A lone histidine, next to a proline, marks a largely helical, glutamate-rich site on tartronate semialdehyde reductase from Enterobacteriaceae. The binder is a nanobody, with three binding loops (CDR1 to CDR3) on a supporting framework. Every structure and every verdict on binding here comes from prediction, not measurement.

Target: MIAAGAETASTAKAIAEQCDVIITMLPNSPHVKEVALGENGIIEGAKPGTVLIDMSSIAPLASREISEALKAKGIDMLDCSGERR

Starting nanobody: EVQLQASGGGLVQPGGSLRLSCAASGIISSISYMSWYRQAPGKQREVVATILKRGMTVYQDSVEGRFTISRDMAKNTVYLQMNSLKPEDTAVYFCNAFVRTYDYRDYWGQGTQVTVSS

Predicted structure:
């Protein structure tokens, strides 16, 4: 299991190309959306079977959006923050 | 700021087709990706299809193979081609753009009604 780290990669895509498990802990929903689905995001680099563990507190609608997009590419998402508002 | 104009809804029989359009205007270079959502009466709004900045497309399982999201870069317009429509596709459809500004923001178009009924 490898956590995302700024030391070893310049983009989330590059991290995802090298990792089977990715952990995100970001300030809010828009940051997680950009890291996952934005340009050079996780979805562009991850292989089928990759797991994203999001420990951020994000809105349910954002969580479902990200999860659906990742699932279409065989990437599972777990929301470990548990908070809903 | 981004404005989205959605259109193309209507009444159609089961098995029929519709094409929704979402024209984007304003500071469109800041759009990170665009999606179609839908909301049926009494249900939560759900994402249906997304087209990413580099052109990759992703779909909700229930519509994959029947719906196609695409875009015309020259017209700054995203389309949702809906084929083999079923009564359960009945909903208000919304276009959404996730915009990369200094504060990342979702922009929403007005809804367009799609009704699939005999």
């Amino acid at each position: 299991m490898i956590a995302a780290g700024a030391e070893t990669a310049s983009t989330a895509k590059a991290i995802a190309e090298q990792c089977d498990v990715i952990i995100t802990m970001l300030p809010n929903s828009p940051h997680v959306k950009e890291v996952a689905l934005g340009e050079n995001g996780i979805i562009e680099g991850a292989k089928p079977g990759t797991v994203l563990i999001d420990m951020s507190s994000i809105a349910p609608l954002a969580s479902r959006e990200i999860s659906e997009a990742l699932k279409a590419k065989g990437i599972d998402m777990l929301d470990c923050s548990g908070e809903r508002r | 700021e981004v404005q989205l104009q959605a259109s193309g809804g209507g009444l159609v029989q089961p098995g029929g087709s519709l094409r929704l359009s979402c024209a984007a205007s304003g500071i469109i270079s800041s759009i990170s990706y665009m999606s179609w959502y839908r909301q049926a009466p009494g249900k939560q709004r759900e994402v249906v299809a997304t087209i990413l900045k580099r052109g990759m497309t992703v779909y909700q399982d229930s519509v994959e193979g029947r719906f196609t999201i695409s875009r015309d870069m020259a017209k700054n317009t995203v389309y949702l081609q809906m084929n083999s429509l079923k009564p359960e596709d009945t909903a208000v459809y919304f276009c959404n753009a996730f915009v990369r500004t200094y504060d990342y923001r979702d922009y929403w178009g007005q809804g367009t009604q799609v009704t699939v009924s005999s």

Numbering runs sequentially along each chain, not by an antibody scheme. Each trial mutates the template, meaning the best nanobody so far.

## Trial 1: Position 52

Leu52→Asn replaces a CDR2 leucine that rests against target Ile43. Is predicted binding weaker or stronger?

Result: Much weaker, and the template stays. No reliable bound arrangement emerges. A polar amide is probably a poor partner for the hydrocarbon side chain of isoleucine.

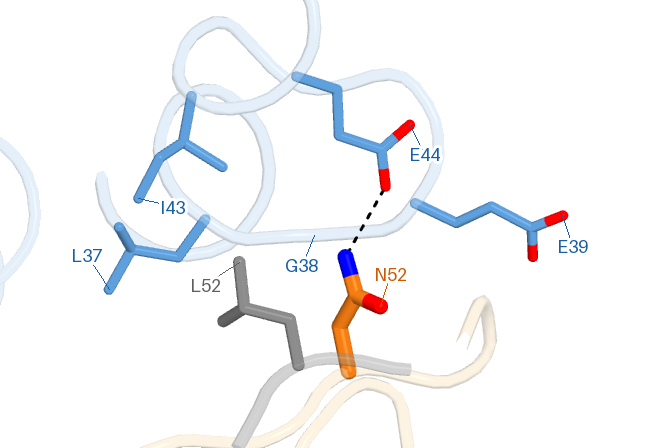
Leu52→Asn, old side chain gray and new orange, with target Leu37, Glu39, Ile43 and Glu44 in blue. Each close-up shows one of several predicted models, with close polar atoms joined by dashes; the description keeps to bonds found in a majority of the models.

## Trial 2: Positions 52 and 102

Leu52→Ala shortens the same partner of target Ile43, while Tyr102→Asp changes a CDR3 residue with no lasting target contact. What would you expect this to do to binding?

Result: Probably weaken it greatly, so neither is kept. The complex cannot be modelled with confidence. Alanine may be too short to reach the isoleucine, though the added charge could also matter.

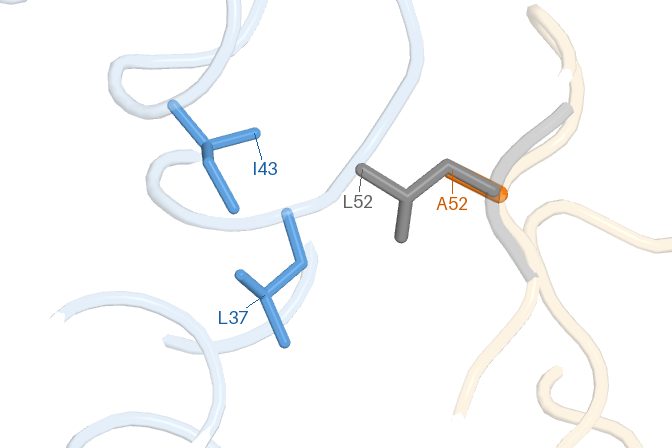
Leu52→Ala, overlaid on the template's pose, with target Leu37 and Ile43.

## Trial 3: Positions 54, 98 and 104

In CDR2, Arg54→Asn replaces a residue that forms salt bridges with target Glu39 and Glu44 and a hydrogen bond with Asn40. In CDR3, Phe98→Leu and Tyr104→Leu replace rings lying against target Pro30 and Glu34, the first also meeting Lys33 and the second His31. Is the variant predicted to bind better or worse than the template?

Result: Better, and it becomes the template. Both leucines keep the rings' partners, while Asn54 only grazes target Glu44. Elsewhere, binder Leu52 gains target Leu37, binder Val58 loses target Ala72, and binder Asp106 no longer sits near the like charge of target Glu65. A snugger fit and less repulsion may help, but the mutations' shares cannot be separated here.

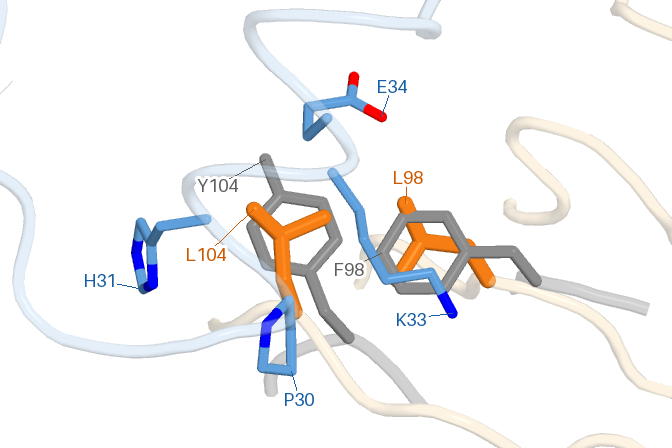
Tyr104→Leu and Phe98→Leu with target Pro30, His31, Lys33 and Glu34.

## Trial 4: Positions 52 and 56

Leu52→Trp enlarges the residue touching target Leu37 and Ile43, and Met56→Glu puts a charge where CDR2 meets target Ile43 and Lys73. Tighter or looser binding in the prediction?

Result: Far looser, with no dependable pose, and both are dropped. Tryptophan may crowd the patch, and a carboxylate beside the isoleucine may cost more than the nearby lysine repays.

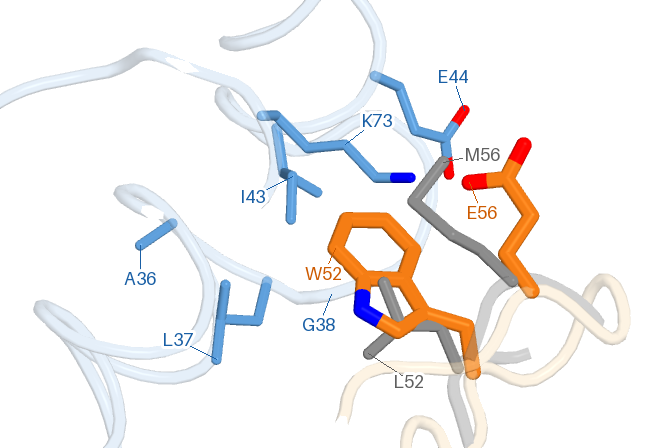
Leu52→Trp and Met56→Glu, overlaid on the template's pose, with target Leu37, Ile43, Glu44 and Lys73.

## Trial 5: Position 105

Arg105→Phe trades a charge for an aromatic ring at a CDR3 position that just brushes target Pro30. Weaker or stronger: the modelled binding?

Result: Stronger, and Phe105 joins the template. It too only brushes the proline, so the contacts do not explain the gain.

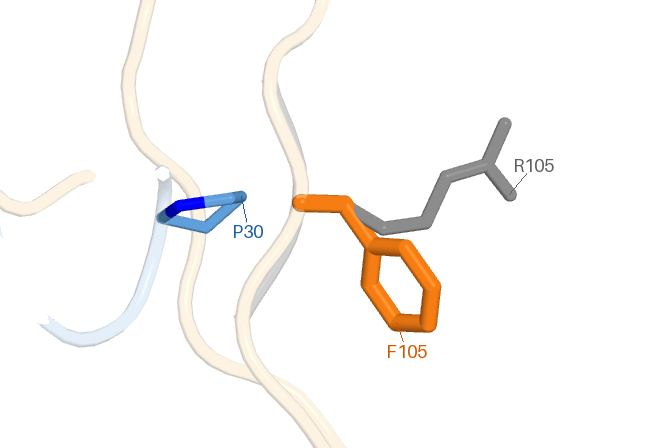
Arg105→Phe with target Pro30.

## Trial 6: Positions 53, 58 and 104

In CDR2, Lys53→His alters a salt-bridge partner of target Glu39, and Val58→Ser a neighbor of target Ala69. Leu104→Asn changes the residue covering target Pro30, His31 and Glu34. What effect on binding would you expect, if any?

Result: Probably a weakening, so the template stands. His53 touches target Glu39 without the salt bridge, Ser58 still meets target Ala69, and Asn104 loses target His31. Either the missing charge pair or the reduced nonpolar cover could be responsible.

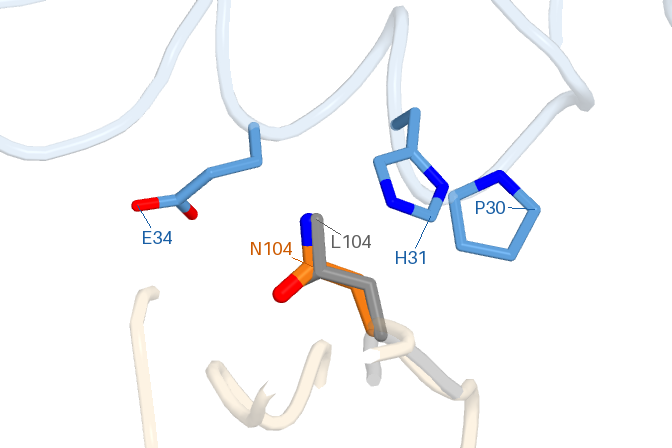
Leu104→Asn with target Pro30, His31 and Glu34.

## Trial 7: Positions 33, 98 and 106

Tyr33→His replaces a CDR1 ring that lies against target Lys33, Leu37 and Glu65, hydrogen-bonding to the last. Leu98→Val shortens the residue on target Pro30, Lys33 and Glu34, and Asp106→Asn neutralizes CDR3's salt-bridge partner for that lysine. Should predicted binding be better or worse?

Result: Much worse, and none is kept. The nanobody finds no convincing placement. All three original residues touch target Lys33, so the mutations may jointly unsettle its surroundings.

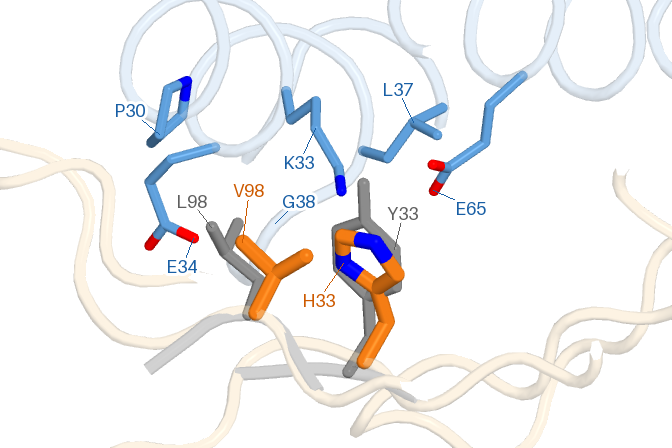
Tyr33→His and Leu98→Val, overlaid on the template's pose, with target Pro30, Lys33, Glu34, Leu37 and Glu65.

## Trial 8: Position 103

Asp103→Leu replaces a CDR3 residue hydrogen-bonded to target His31. Is computed binding tighter or looser?

Result: Looser, so the aspartate stays. Leu103 makes no consistent target contact. Its side chain cannot hydrogen-bond, which likely accounts for the loss.

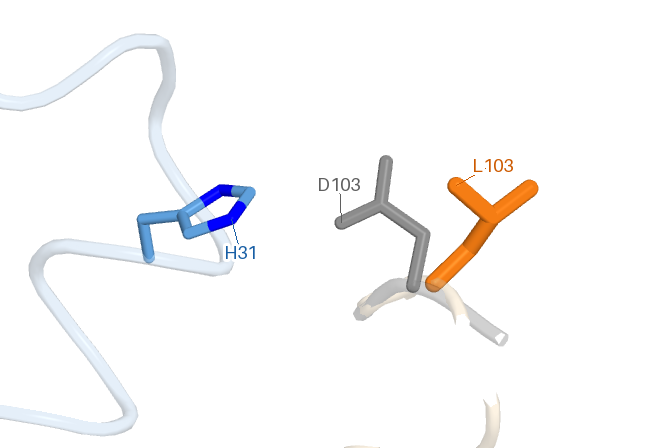
Asp103→Leu with target His31.

## Trial 9: Positions 35, 96 and 103

Ser35→Phe in CDR1 and Asn96→Lys in CDR3 enlarge residues that skim target Glu65 and Lys33, respectively. Asp103→Ile replaces the partner of target His31. Is binding predicted to be weaker or stronger?

Result: Much weaker, with no trustworthy complex, and the template is unchanged. Isoleucine cannot supply the aspartate's hydrogen bond, phenylalanine may lack room, and the new lysine may repel the target's.

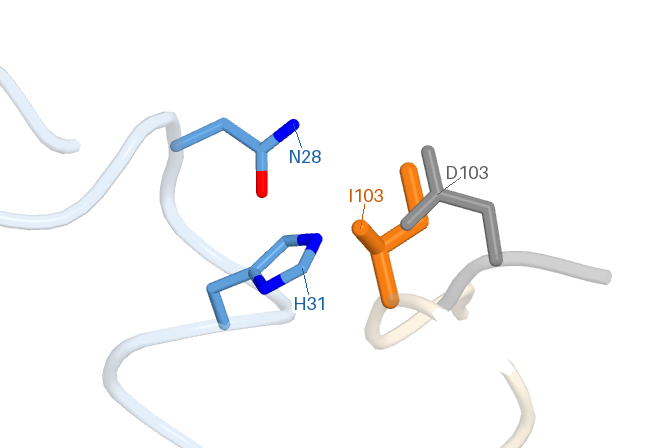
Asp103→Ile, overlaid on the template's pose, with target Asn28 and His31.

## Trial 10: Positions 32, 35 and 53

Ser32→Asn changes a CDR1 residue hydrogen-bonded to target Glu34. Ser35→Tyr enlarges the one skimming target Glu65, and Lys53→Asn removes the charge paired with target Glu39. What would you expect these to do to binding?

Result: Probably weaken it sharply, and all are discarded. The modelled placement is too uncertain to read contacts from. Crowding at position 35 and the missing charge are both plausible causes.

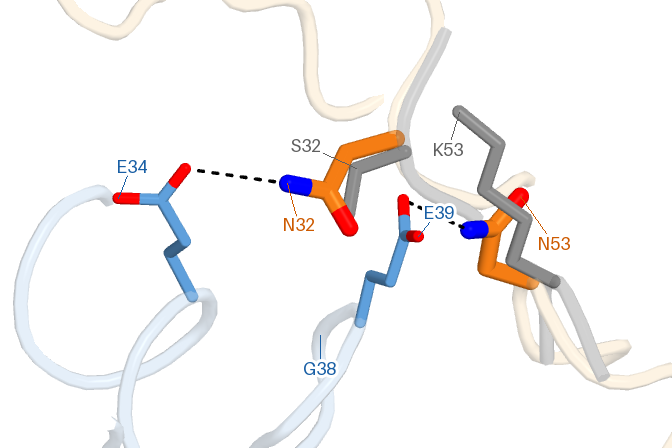
Ser32→Asn and Lys53→Asn with target Glu34, Gly38 and Glu39.

## Trial 11: Positions 32 and 33

Ser32→Glu replaces the hydrogen-bond partner of target Glu34, and Tyr33→Gln the ring against target Lys33, Leu37 and Glu65. Do they leave predicted binding better or worse than the template's?

Result: Far worse, so neither carries forward. No credible pose appears. The new glutamate may repel the target's, and glutamine lacks tyrosine's broad packing surface.

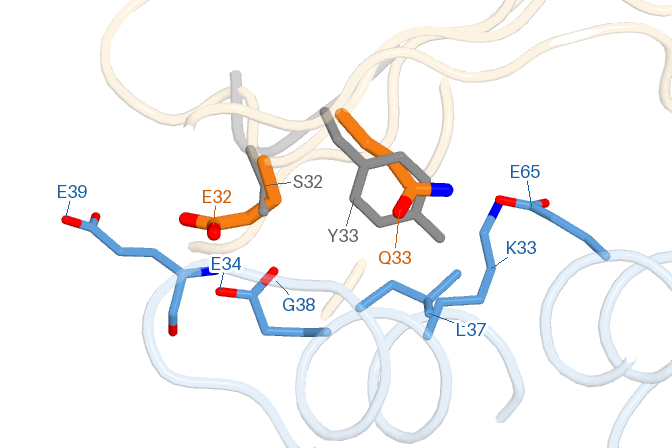
Tyr33→Gln and Ser32→Glu, overlaid on the template's pose, with target Lys33, Glu34, Leu37 and Glu65.

## Trial 12: Positions 35 and 58

Ser35→Gly removes the side chain skimming target Glu65, and Val58→Ile adds a carbon against target Ala69. Tighter or looser, as modelled?

Result: Tighter, and both enter the template. Gly35 has no lasting target contact, Ile58 still meets target Ala69, and binder Tyr33 stops packing against target Glu65 but keeps its hydrogen bond. Isoleucine may fill the space better, or glycine may let its neighbors settle; the contacts do not decide.

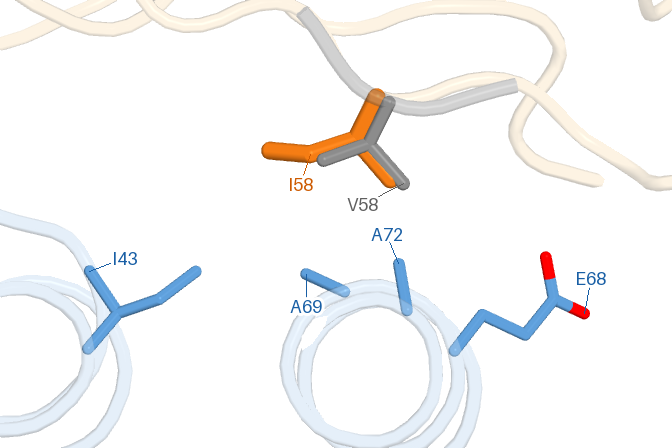
Val58→Ile with target Ile43, Glu68, Ala69 and Ala72.

## Trial 13: Position 53

Lys53→Ser shortens the residue that lies along target Glu39 and forms a salt bridge with it. Weaker or stronger: the predicted binding?

Result: Much weaker, so the lysine remains. Ser53 hydrogen-bonds to that glutamate's backbone, and binder Tyr33 regains its packing against target Glu65. Neither appears to make up for a long, positive side chain on this acidic loop.

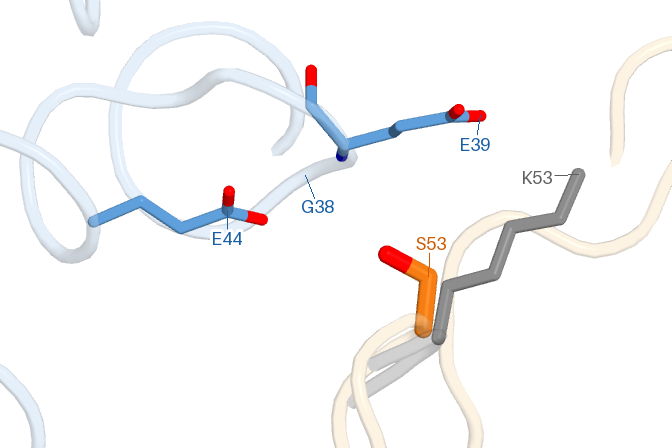
Lys53→Ser with target Gly38, Glu39 and Glu44.

## Trial 14: Positions 50, 53 and 56

Within CDR2, Thr50→His enlarges a residue grazing target Glu65, Lys53→His replaces the partner of target Glu39, and Met56→Ile puts a branched chain by target Ile43 and Lys73. How would you expect binding to respond?

Result: It probably weakens greatly, and the template holds. His50 lightly touches target Leu37, Glu65 and Ala69, and His53 trades the salt bridge for a hydrogen bond. Ile56 loses target Ile43 and scarcely reaches Lys73, while binder Asp103 loses its bond to target His31. These losses likely add up.

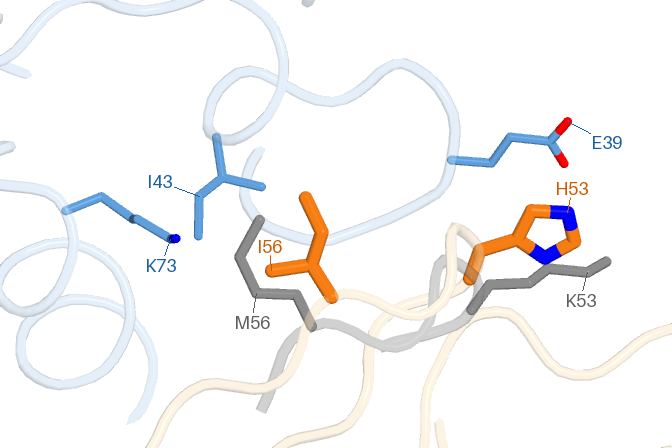
Lys53→His and Met56→Ile with target Glu39, Ile43 and Lys73.

## Trial 15: Positions 32, 53 and 98

Ser32→Pro and Lys53→Asn replace partners of target Glu34 and Glu39, respectively. Leu98→Arg brings a charge to the position against target Pro30, Lys33 and Glu34. Better or worse binding, by prediction?

Result: Much worse, with no well-defined complex, and none is adopted. Proline lacks serine's hydroxyl, asparagine cannot form a salt bridge, and arginine may be repelled by target Lys33 despite the adjacent glutamate.

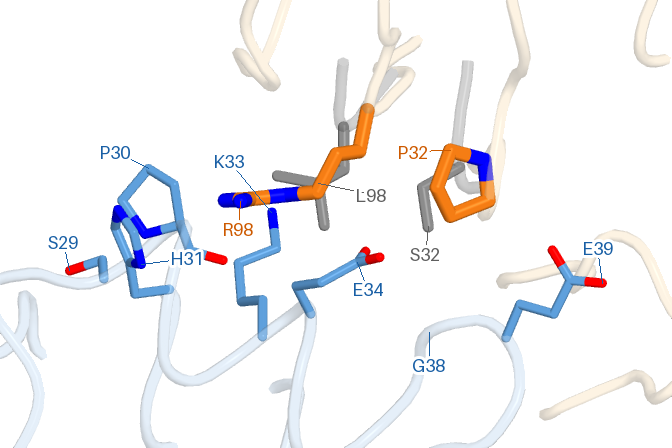
Leu98→Arg and Ser32→Pro, overlaid on the template's pose, with target Pro30, Lys33, Glu34 and Glu39.

## Trial 16: Position 98

Leu98→Phe restores the starting residue where leucine meets target Pro30, Lys33 and Glu34. Is tighter or looser binding predicted?

Result: Far looser, so leucine is retained. Phe98 touches the same residues, but binder Tyr33 shifts its packing from target Lys33 to Glu65. The binder's framework residues Arg45 and Val47 also lose their packing against target Leu61 and Glu65, respectively. The larger ring seems to nudge the whole nanobody out of position.

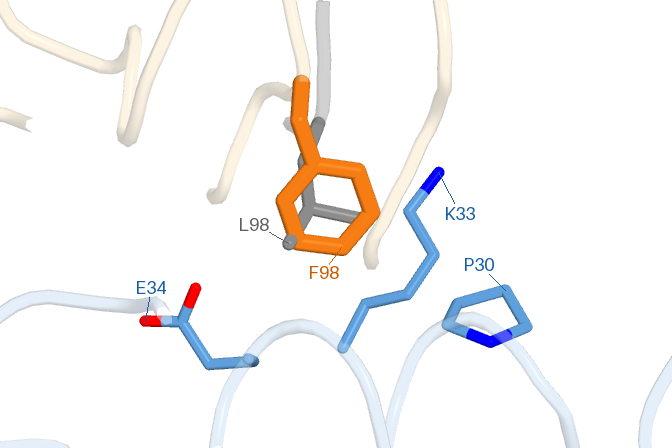
Leu98→Phe with target Pro30, Lys33 and Glu34.

## What the target wants

The best design is the template from trial 12, carrying Ser35→Gly, Arg54→Asn, Val58→Ile, Phe98→Leu, Tyr104→Leu and Arg105→Phe. It is predicted to bind far better than the start, with moderate confidence in the modelled interface.

Final nanobody: EVQLQASGGGLVQPGGSLRLSCAASGIISSISYMGWYRQAPGKQREVVATILKNGMTIYQDSVEGRFTISRDMAKNTVYLQMNSLKPEDTAVYFCNALVRTYDLFDYWGQGTQVTVSS

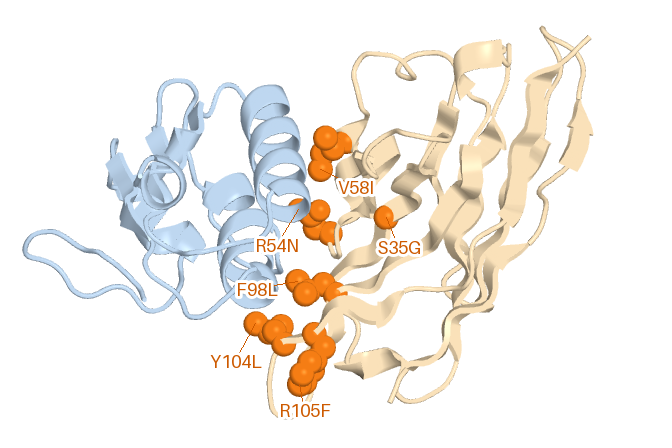
The final complex, target pale blue and binder pale orange, with side chains that differ from the start as orange spheres.

The predictions favor medium-sized nonpolar side chains combined with specific polar partners. Single mutations give the clearest evidence, supporting binder Leu52 against target Ile43, Leu98 against target Pro30, Lys33 and Glu34, Lys53 paired with target Glu39, and Asp103 bonded to target His31. They also favor phenylalanine over arginine at binder position 105, for unclear reasons.

Combined mutations suggest, less firmly, keeping the binder's Ser32 hydroxyl for target Glu34, its Tyr33 ring for target Lys33, Leu37 and Glu65, and its Asp106 charge for target Lys33. They also point to nonpolar Met56, Ile58 and Leu104 and a tiny residue at position 35.

On the binder, the predictions argue against asparagine at 52, phenylalanine at 98, and losing the positive charge at 53 or the hydrogen bond at 103. Bulky rings at 35 and large size changes at 52 also look unfavorable, though they appear only alongside other mutations.